# Mutating a minibinder against a carboxypeptidase regulatory-like domain-containing protein

The target, a carboxypeptidase regulatory-like domain-containing protein: MKRAVAVLLTLSAPLLAGTAGAATVGVVRGTVAGDTALDTRIGVWAVSPFGQPLQQLADAPLQDGKFALTLPTAAPAERLQFAVGERTSWPGLVDFAGTSVPLRATELKFFLYRDSNGNGQRDEGEALREVRPSVGKGELFVVWAATPATVSGAGGYQADLQAGWNTLVVEVRRPVRVQPYSGANVDINLGR

The starting minibinder: SGAREKRYYRRRARRLEAAIRRLRRRIRAVPGNEAIDEEYKEIAEQIEELKEALQEAIYLEELA

This is the structural model for those sequences.
């Protein structure tokens, strides 16, 4: 009696569920237009809800104004994770309407800095210069999500987040366009 | 002086909320054509900046 073992055979199928989502692009490649010092690096920091840099998570050198920045893969520490809600200031999210589930997230911002000794870390006392990499008319937006969620806002804003790191391009237009980053070369212009 | 500092940031947060409400009214009134898209984007960026400032003011009020 009982073929209960046969019912448990379905447990092996979910192992491929990770292929259902779009592949996450793990490297941001780009060009910085403008003069930079030879020891300049580009890095990503986890930031507070008001853009204060809290922890450097990845970096890359500039070489002839070009870079290839490998994005972090590890989940950020809990102290870097913040609730997403009405006051969230993500690009294009002008009037928050809600999330499909309660959501905690970590936003990354991009910075240029000097690294005179070549260890990958910002020199003590060196300023961070925030930059906002673009893809055409869109802005690159990198966010970690604790759970899959949809974030909605006015103007047609809708970000469909997977659990883990999401790399998106946000174009502020009507309707707002939020799309996965395709790996296209990003541009950073230091003039403004 | 902690109480005075809290009042300062609370007042600042209220002003920022009011400014955000005004900008939201403006952005809803922007005509939906390509000639005006730069105004829409500029106001959206201003709202983003004010929302960051609001969050900072709230944080500093709590800390004071």
């Amino acid at each position: 009696m009982k073929r209960a073992v046969a019912v448990l055979l379905t447990l092996s199928a979910p192992l491929l569920a990770g292929t259902a989502g779009a592949a996450t692009v793990g490297v941001v490649r780009g060009t910085v237009a403008g003069d930079t010092a030879l020891d300049t690096r580009i890095g990503v920091w986890a930031v507070s809800p008001f853009g204060q840099p809290l922890q450097q998570l990845a970096d890359a050198p500039l070489q002839d104004g070009k870079f290839a920045l490998t994005l972090p893969t590890a989940a950020p520490a809990e102290r870097l994770q913040f609730a997403v809600g009405e006051r969230t200031s993500w690009p294009g999210l002008v009037d928050f309407a809600g999330t499909s589930v309660p959501l905690r997230a970590t936003e990354l911002k991009f910075f240029l800095y000097r690294d005179s000794n070549g260890n990958g870390q910002r020199d003590e006392g060196e300023a961070l210069r925030e930059v906002r990499p673009s893809v055409g008319k869109g802005e690159l937006f990198v966010v970690w999500a604790a759970t899959p969620a949809t974030v909605s806002g006015a103007g047609g804003y809708q970000a469909d987040l997977q659990a883990g790191w999401n790399t998106l391009v946000v174009e502020v237009r009507r309707p707002v366009r939020v799309q996965p980053y395709s790996g296209a070369n990003v541009d950073i212009n230091l003039g403004r | 002086s902690g109480a005075r500092e809290k009042r300062y940031y609370r007042r600042r947060a209220r002003r920022l909320e009011a400014a955000i409400r005004r900008l939201r009214r403006r952005i809803r009134a922007v005509p939906g054509n390509e000639a005006i898209d730069e105004e829409y984007k500029e106001i959206a960026e201003q709202i983003e900046e004010l929302k960051e400032a609001l969050q900072e003011a709230i944080y500093l009020e709590e800390l004071a």

All structures and binding effects described here were predicted by computation, and none was measured in a laboratory.

1. E52W made predicted binding far weaker than that of the starting design. On the binder's second helix, E52 had rested against target F50 and formed a salt bridge with target K109. Tryptophan touched both and hydrogen-bonded to target S89, but the bridge was gone, and binder L54 lost contact with target R87. The added surface apparently could not replace a complementary charge.

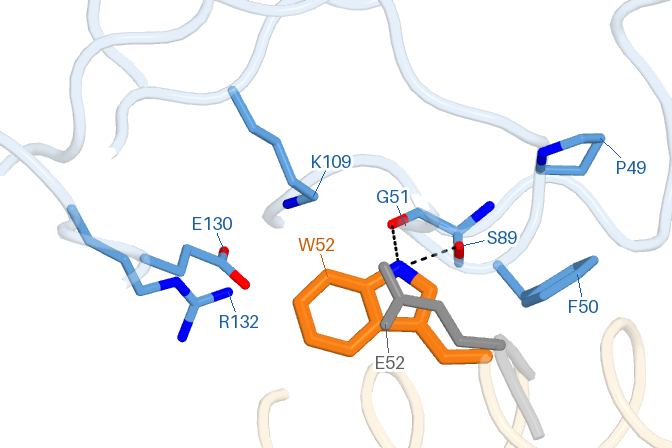
E52W beside target F50, S89 and K109, with the old side chain gray, the new one orange and target residues blue. In every panel, a dashed line is a polar contact in that particular model; the description keeps to bonds found in a majority of the models.

2. P31E+I47Y ranked far worse than the starting design. Loop position 31 kept its backbone hydrogen bond to target R174. On the second helix, Y47 retained isoleucine's contact with target V94 and bonded to the backbone of target D95. Although other contacts formed, binder R24 and K51 lost hydrogen bonds to the target backbone at V94, T88 and L93. The larger ring may have disturbed this region, but neither mutation was tested alone.

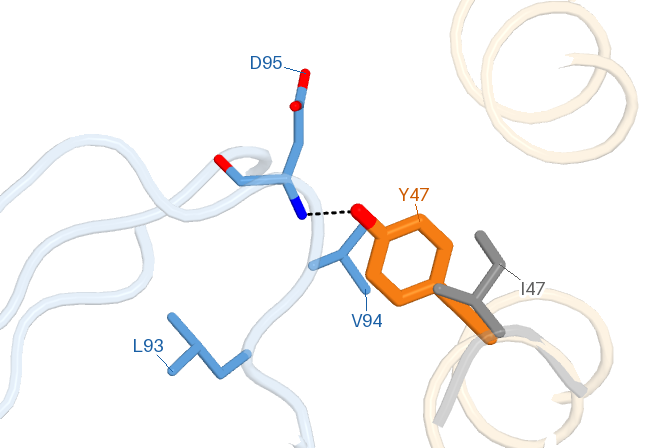
I47Y beside target L93, V94 and D95.

3. With K51D, predicted binding was far weaker, and the starting design remained the running best. The second-helix lysine had lain against target R87 and S89 and hydrogen-bonded to the backbones of T88 and L93. The mutant could not be placed reliably on the target. A short, negative side chain would plausibly suit these backbone carbonyls and nearby target E86 poorly.

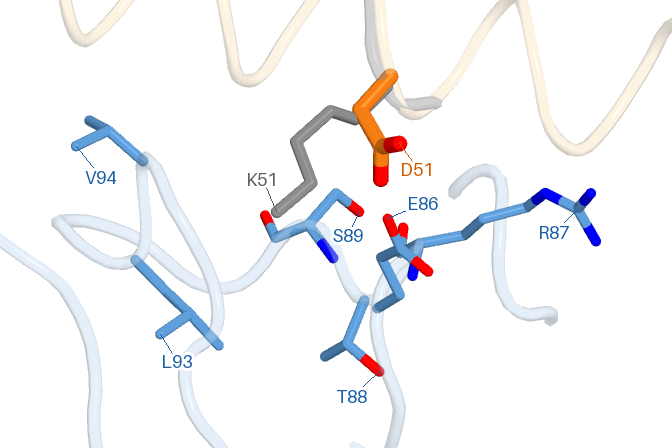
K51D laid onto the earlier design's pose, near target E86, R87, T88, S89 and L93.

4. E48R+Q55N ranked better and became the running best. Both positions lay on the second helix. R48 exchanged glutamate's salt bridge with target R132 for one with E139 and added contact with target P91, despite sitting near the target's positive K109 and R132. Binder E45 took over the pairing with R132. N55 kept glutamine's hydrogen bond to the target R87 backbone and added bonds to that residue's side chain and the target P49 backbone. Either mutation could have supplied the gain.

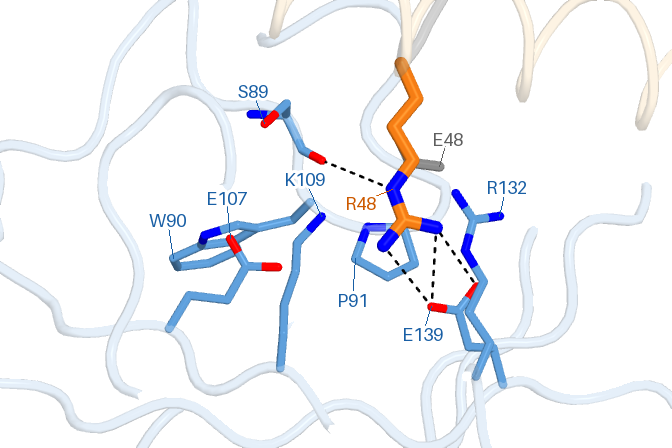
E48R among target S89, P91, K109, R132 and E139.

5. R48T+N55L+I58Y ranked far worse than the new running best. T48 reached only target S89, giving up P91 and E139. L55 stayed against target P49 and F50 but lacked asparagine's hydrogen bonds, while Y58 met target R87 as isoleucine had. Binder E45 and L54 also lost their partners. The missing polar interactions probably contributed, though no single mutation could be blamed.

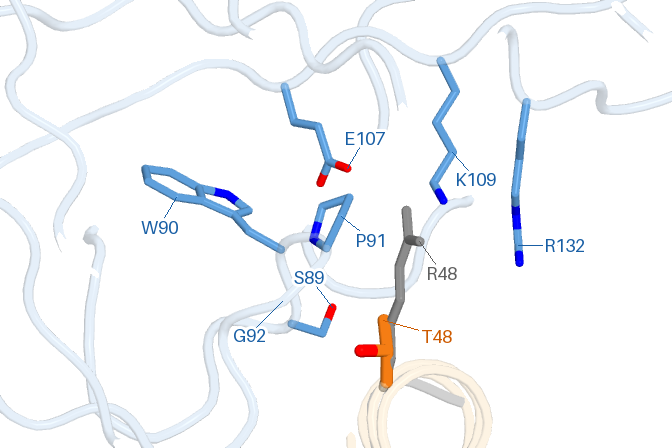
R48T near target S89, P91, K109 and R132.

6. G32A+Y40W left predicted binding about the same and was not kept. Loop position 32 only grazed target R174, whether glycine or alanine. On the second helix, W40 preserved tyrosine's contacts with target V172 and R174 and extended to V176. Binder R24 gained a salt bridge with target E86, while binder I47 parted from target V94, so gains and losses may have cancelled.

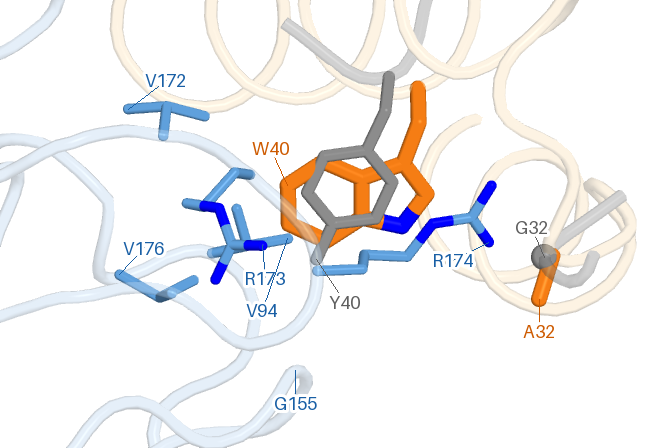
Y40W and G32A near target V172, R174 and V176.

7. Predicted binding was weaker for K41L+R48N+E52A, which was set aside. L41 touched target V172 as lysine had. N48 hydrogen-bonded to the target W90 backbone but gave up the salt bridge with E139, and A52 kept target F50 but lost the bridge with K109. Binder N55 also lost its bond to the target R87 side chain. Removing charge pairs from the second helix was a likely cause.

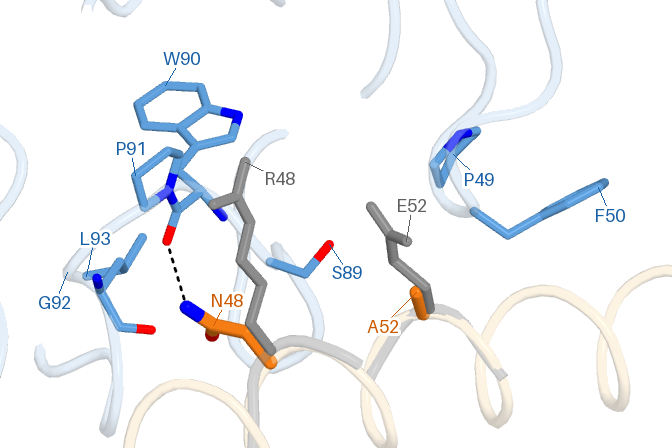
R48N and E52A near target F50, S89, W90 and P91.

8. R28A+A29R+K51L gave stronger predicted binding, and all three mutations were carried forward. On the first helix, A28 gave up arginine's salt bridge with target D95, and position 29 made no lasting contact before or after. L51 lost lysine's hydrogen bonds but lay against target R87 and S89, while binder R24 gained a bond to the target E86 backbone. Leucine may have filled this site without the cost of burying a charge, consistent with K51D, but its share was not isolated.

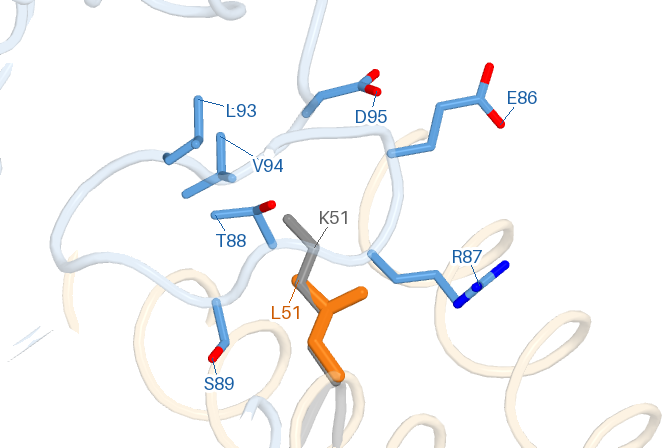
K51L among target E86, R87, S89 and L93.

9. A3E ranked about level with the running best and was dropped. Near the start of the first helix, neither alanine nor glutamate engaged the target, so the added charge presumably had little to act on.

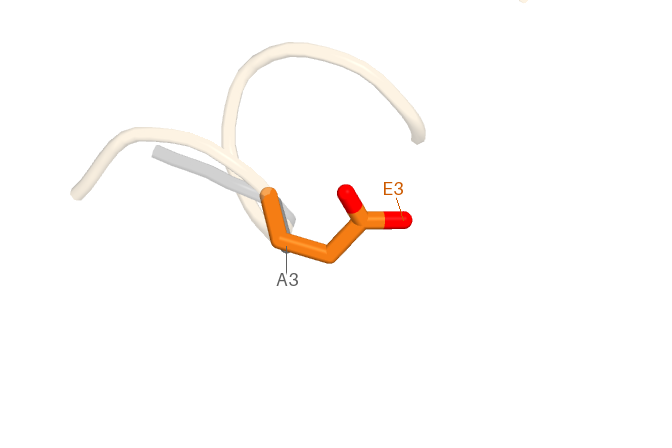
A3E, with no target residue close enough to be drawn.

10. After A44G, predicted binding was essentially unchanged, and alanine stayed. This second-helix residue had only brushed target V94 and V172, and glycine still brushed V94. Binder E45 came near the like-charged target E139 without evident cost. The alanine methyl group seemed to contribute little.

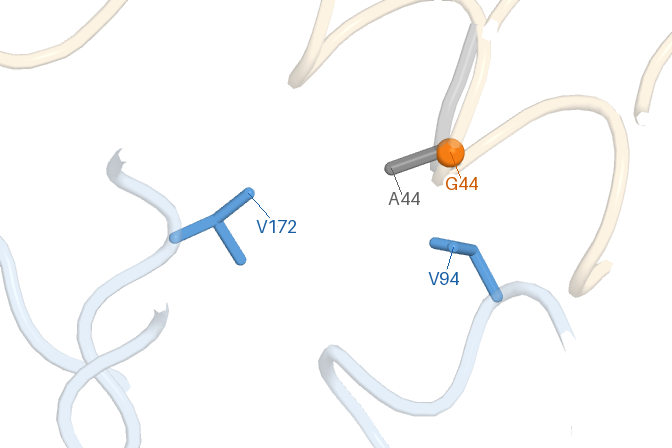
A44G beside target V94 and V172.

11. I36A ranked better and became the running best. Neither side chain at this early second-helix position made steady contact with the target. Elsewhere, binder D37 gained a salt bridge with target R173, and the backbone of binder I27 bonded to target R174, while binder R24 and K41 lost contacts with target E86 and V172, respectively. The effect appeared indirect: a smaller side chain may have let this end of the binder settle against the target loop.

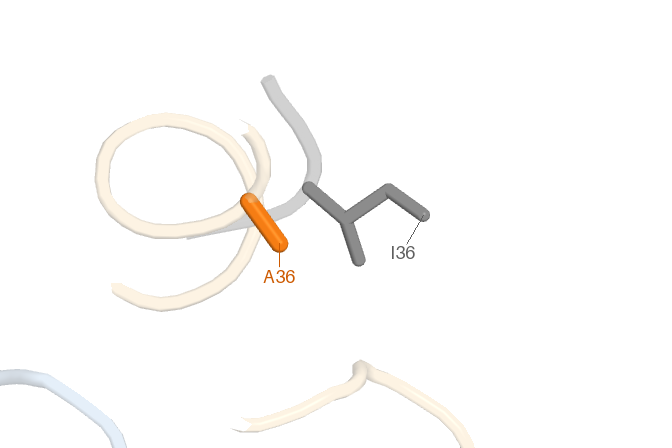
I36A, with no target residue near enough to appear.

12. A44L+L54S+E56L made predicted binding far weaker and was discarded. L44 pressed against target G92, V94 and V172, where alanine had made only light contact. S54 replaced leucine's packing against target R87 with a hydrogen bond, and L56 remained beside target F50. The binder shifted, losing its newly gained salt bridge to target R173 and hydrogen bond to R174. Bulk at position 44 may have displaced it, although the other mutations could have contributed.

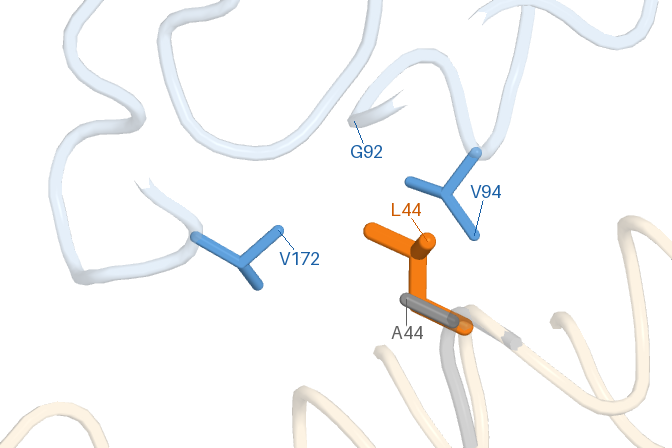
A44L beside target G92, V94 and V172.

13. E62A made no appreciable difference to the ranking and was not adopted. This position, near the end of the second helix, had no persistent target partner in either form, which suggested that its charge was dispensable.

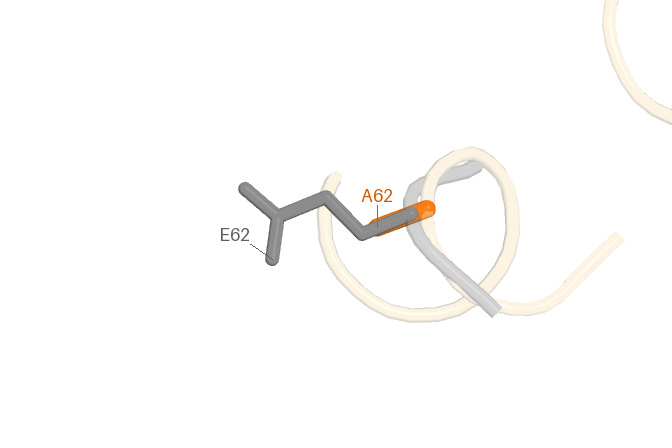
E62A, with no target residue within drawing distance.

14. For L54T+E56Y, predicted binding was comparable to that of the running best, which was retained. T54 reduced leucine's contact with target R87 to a glancing one, and Y56 lay against target F50 as glutamate had. Either both positions were tolerant, or opposing effects offset each other.

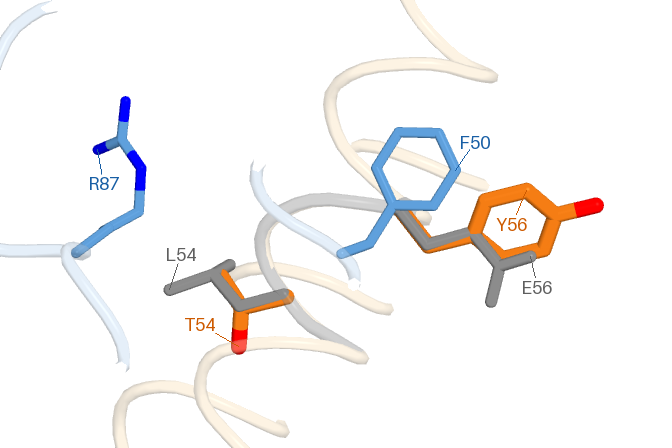
E56Y and L54T beside target F50 and R87.

15. E45R ranked about the same and was not kept. The second-helix glutamate had formed a salt bridge with target R132, whereas arginine found no steady partner. That bridge apparently added little, as is common for charge pairs exposed to water.

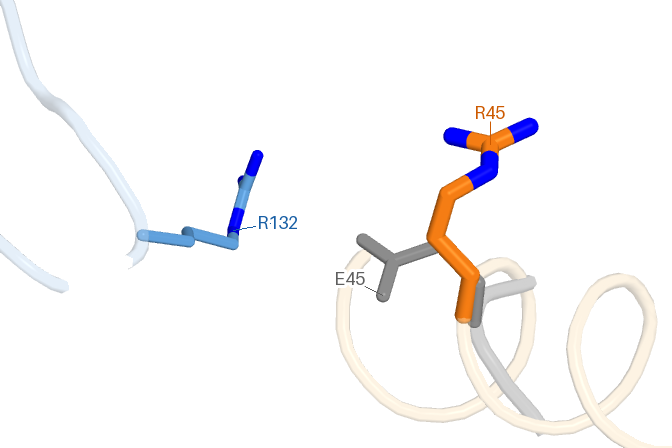
E45R near target R132.

The best design overall was mutant 11, which carried R28A+A29R+I36A+E48R+K51L+Q55N. It ranked far better than the starting design, and its interface was predicted with confidence.

Its sequence: SGAREKRYYRRRARRLEAAIRRLRRRIARVPGNEAADEEYKEIAEQIRELLEALNEAIYLEELA

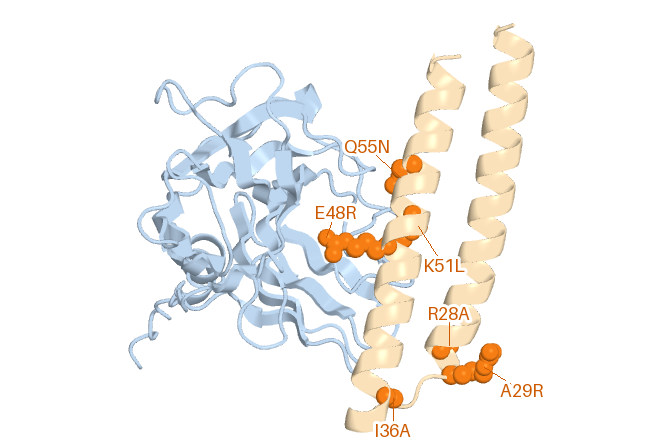
The whole final complex, with the target pale blue, the binder pale orange and side chains that differ from the start as orange spheres.

In the final model, the binder's second helix carried most of the interface. The predictions favored glutamate at 52 beside target K109, arginine at 48 reaching target E139, leucine at 51 against target R87 and S89, and asparagine at 55 bonding to the target backbone at P49 and R87. The last three were supported only in combination with other mutations. Alanine at 36 helped on its own, probably by improving nearby contacts with target R173 and R174. Binder R24, I27 and I47 met target V94, binder Y40 covered the target's V172 loop, and binder Y59 lay against target F50, though none of these was tested alone.

The predictions disfavored aspartate at 51 and tryptophan at 52. Less certainly, they argued against added bulk at 44 or 47 and against removing the polar interactions at 48 and 55. Charge changes at 3, 45 and 62 mattered little. Overall, they favored well-placed charges and hydrogen bonds to the target's loop backbones over larger side chains that merely touched more surface.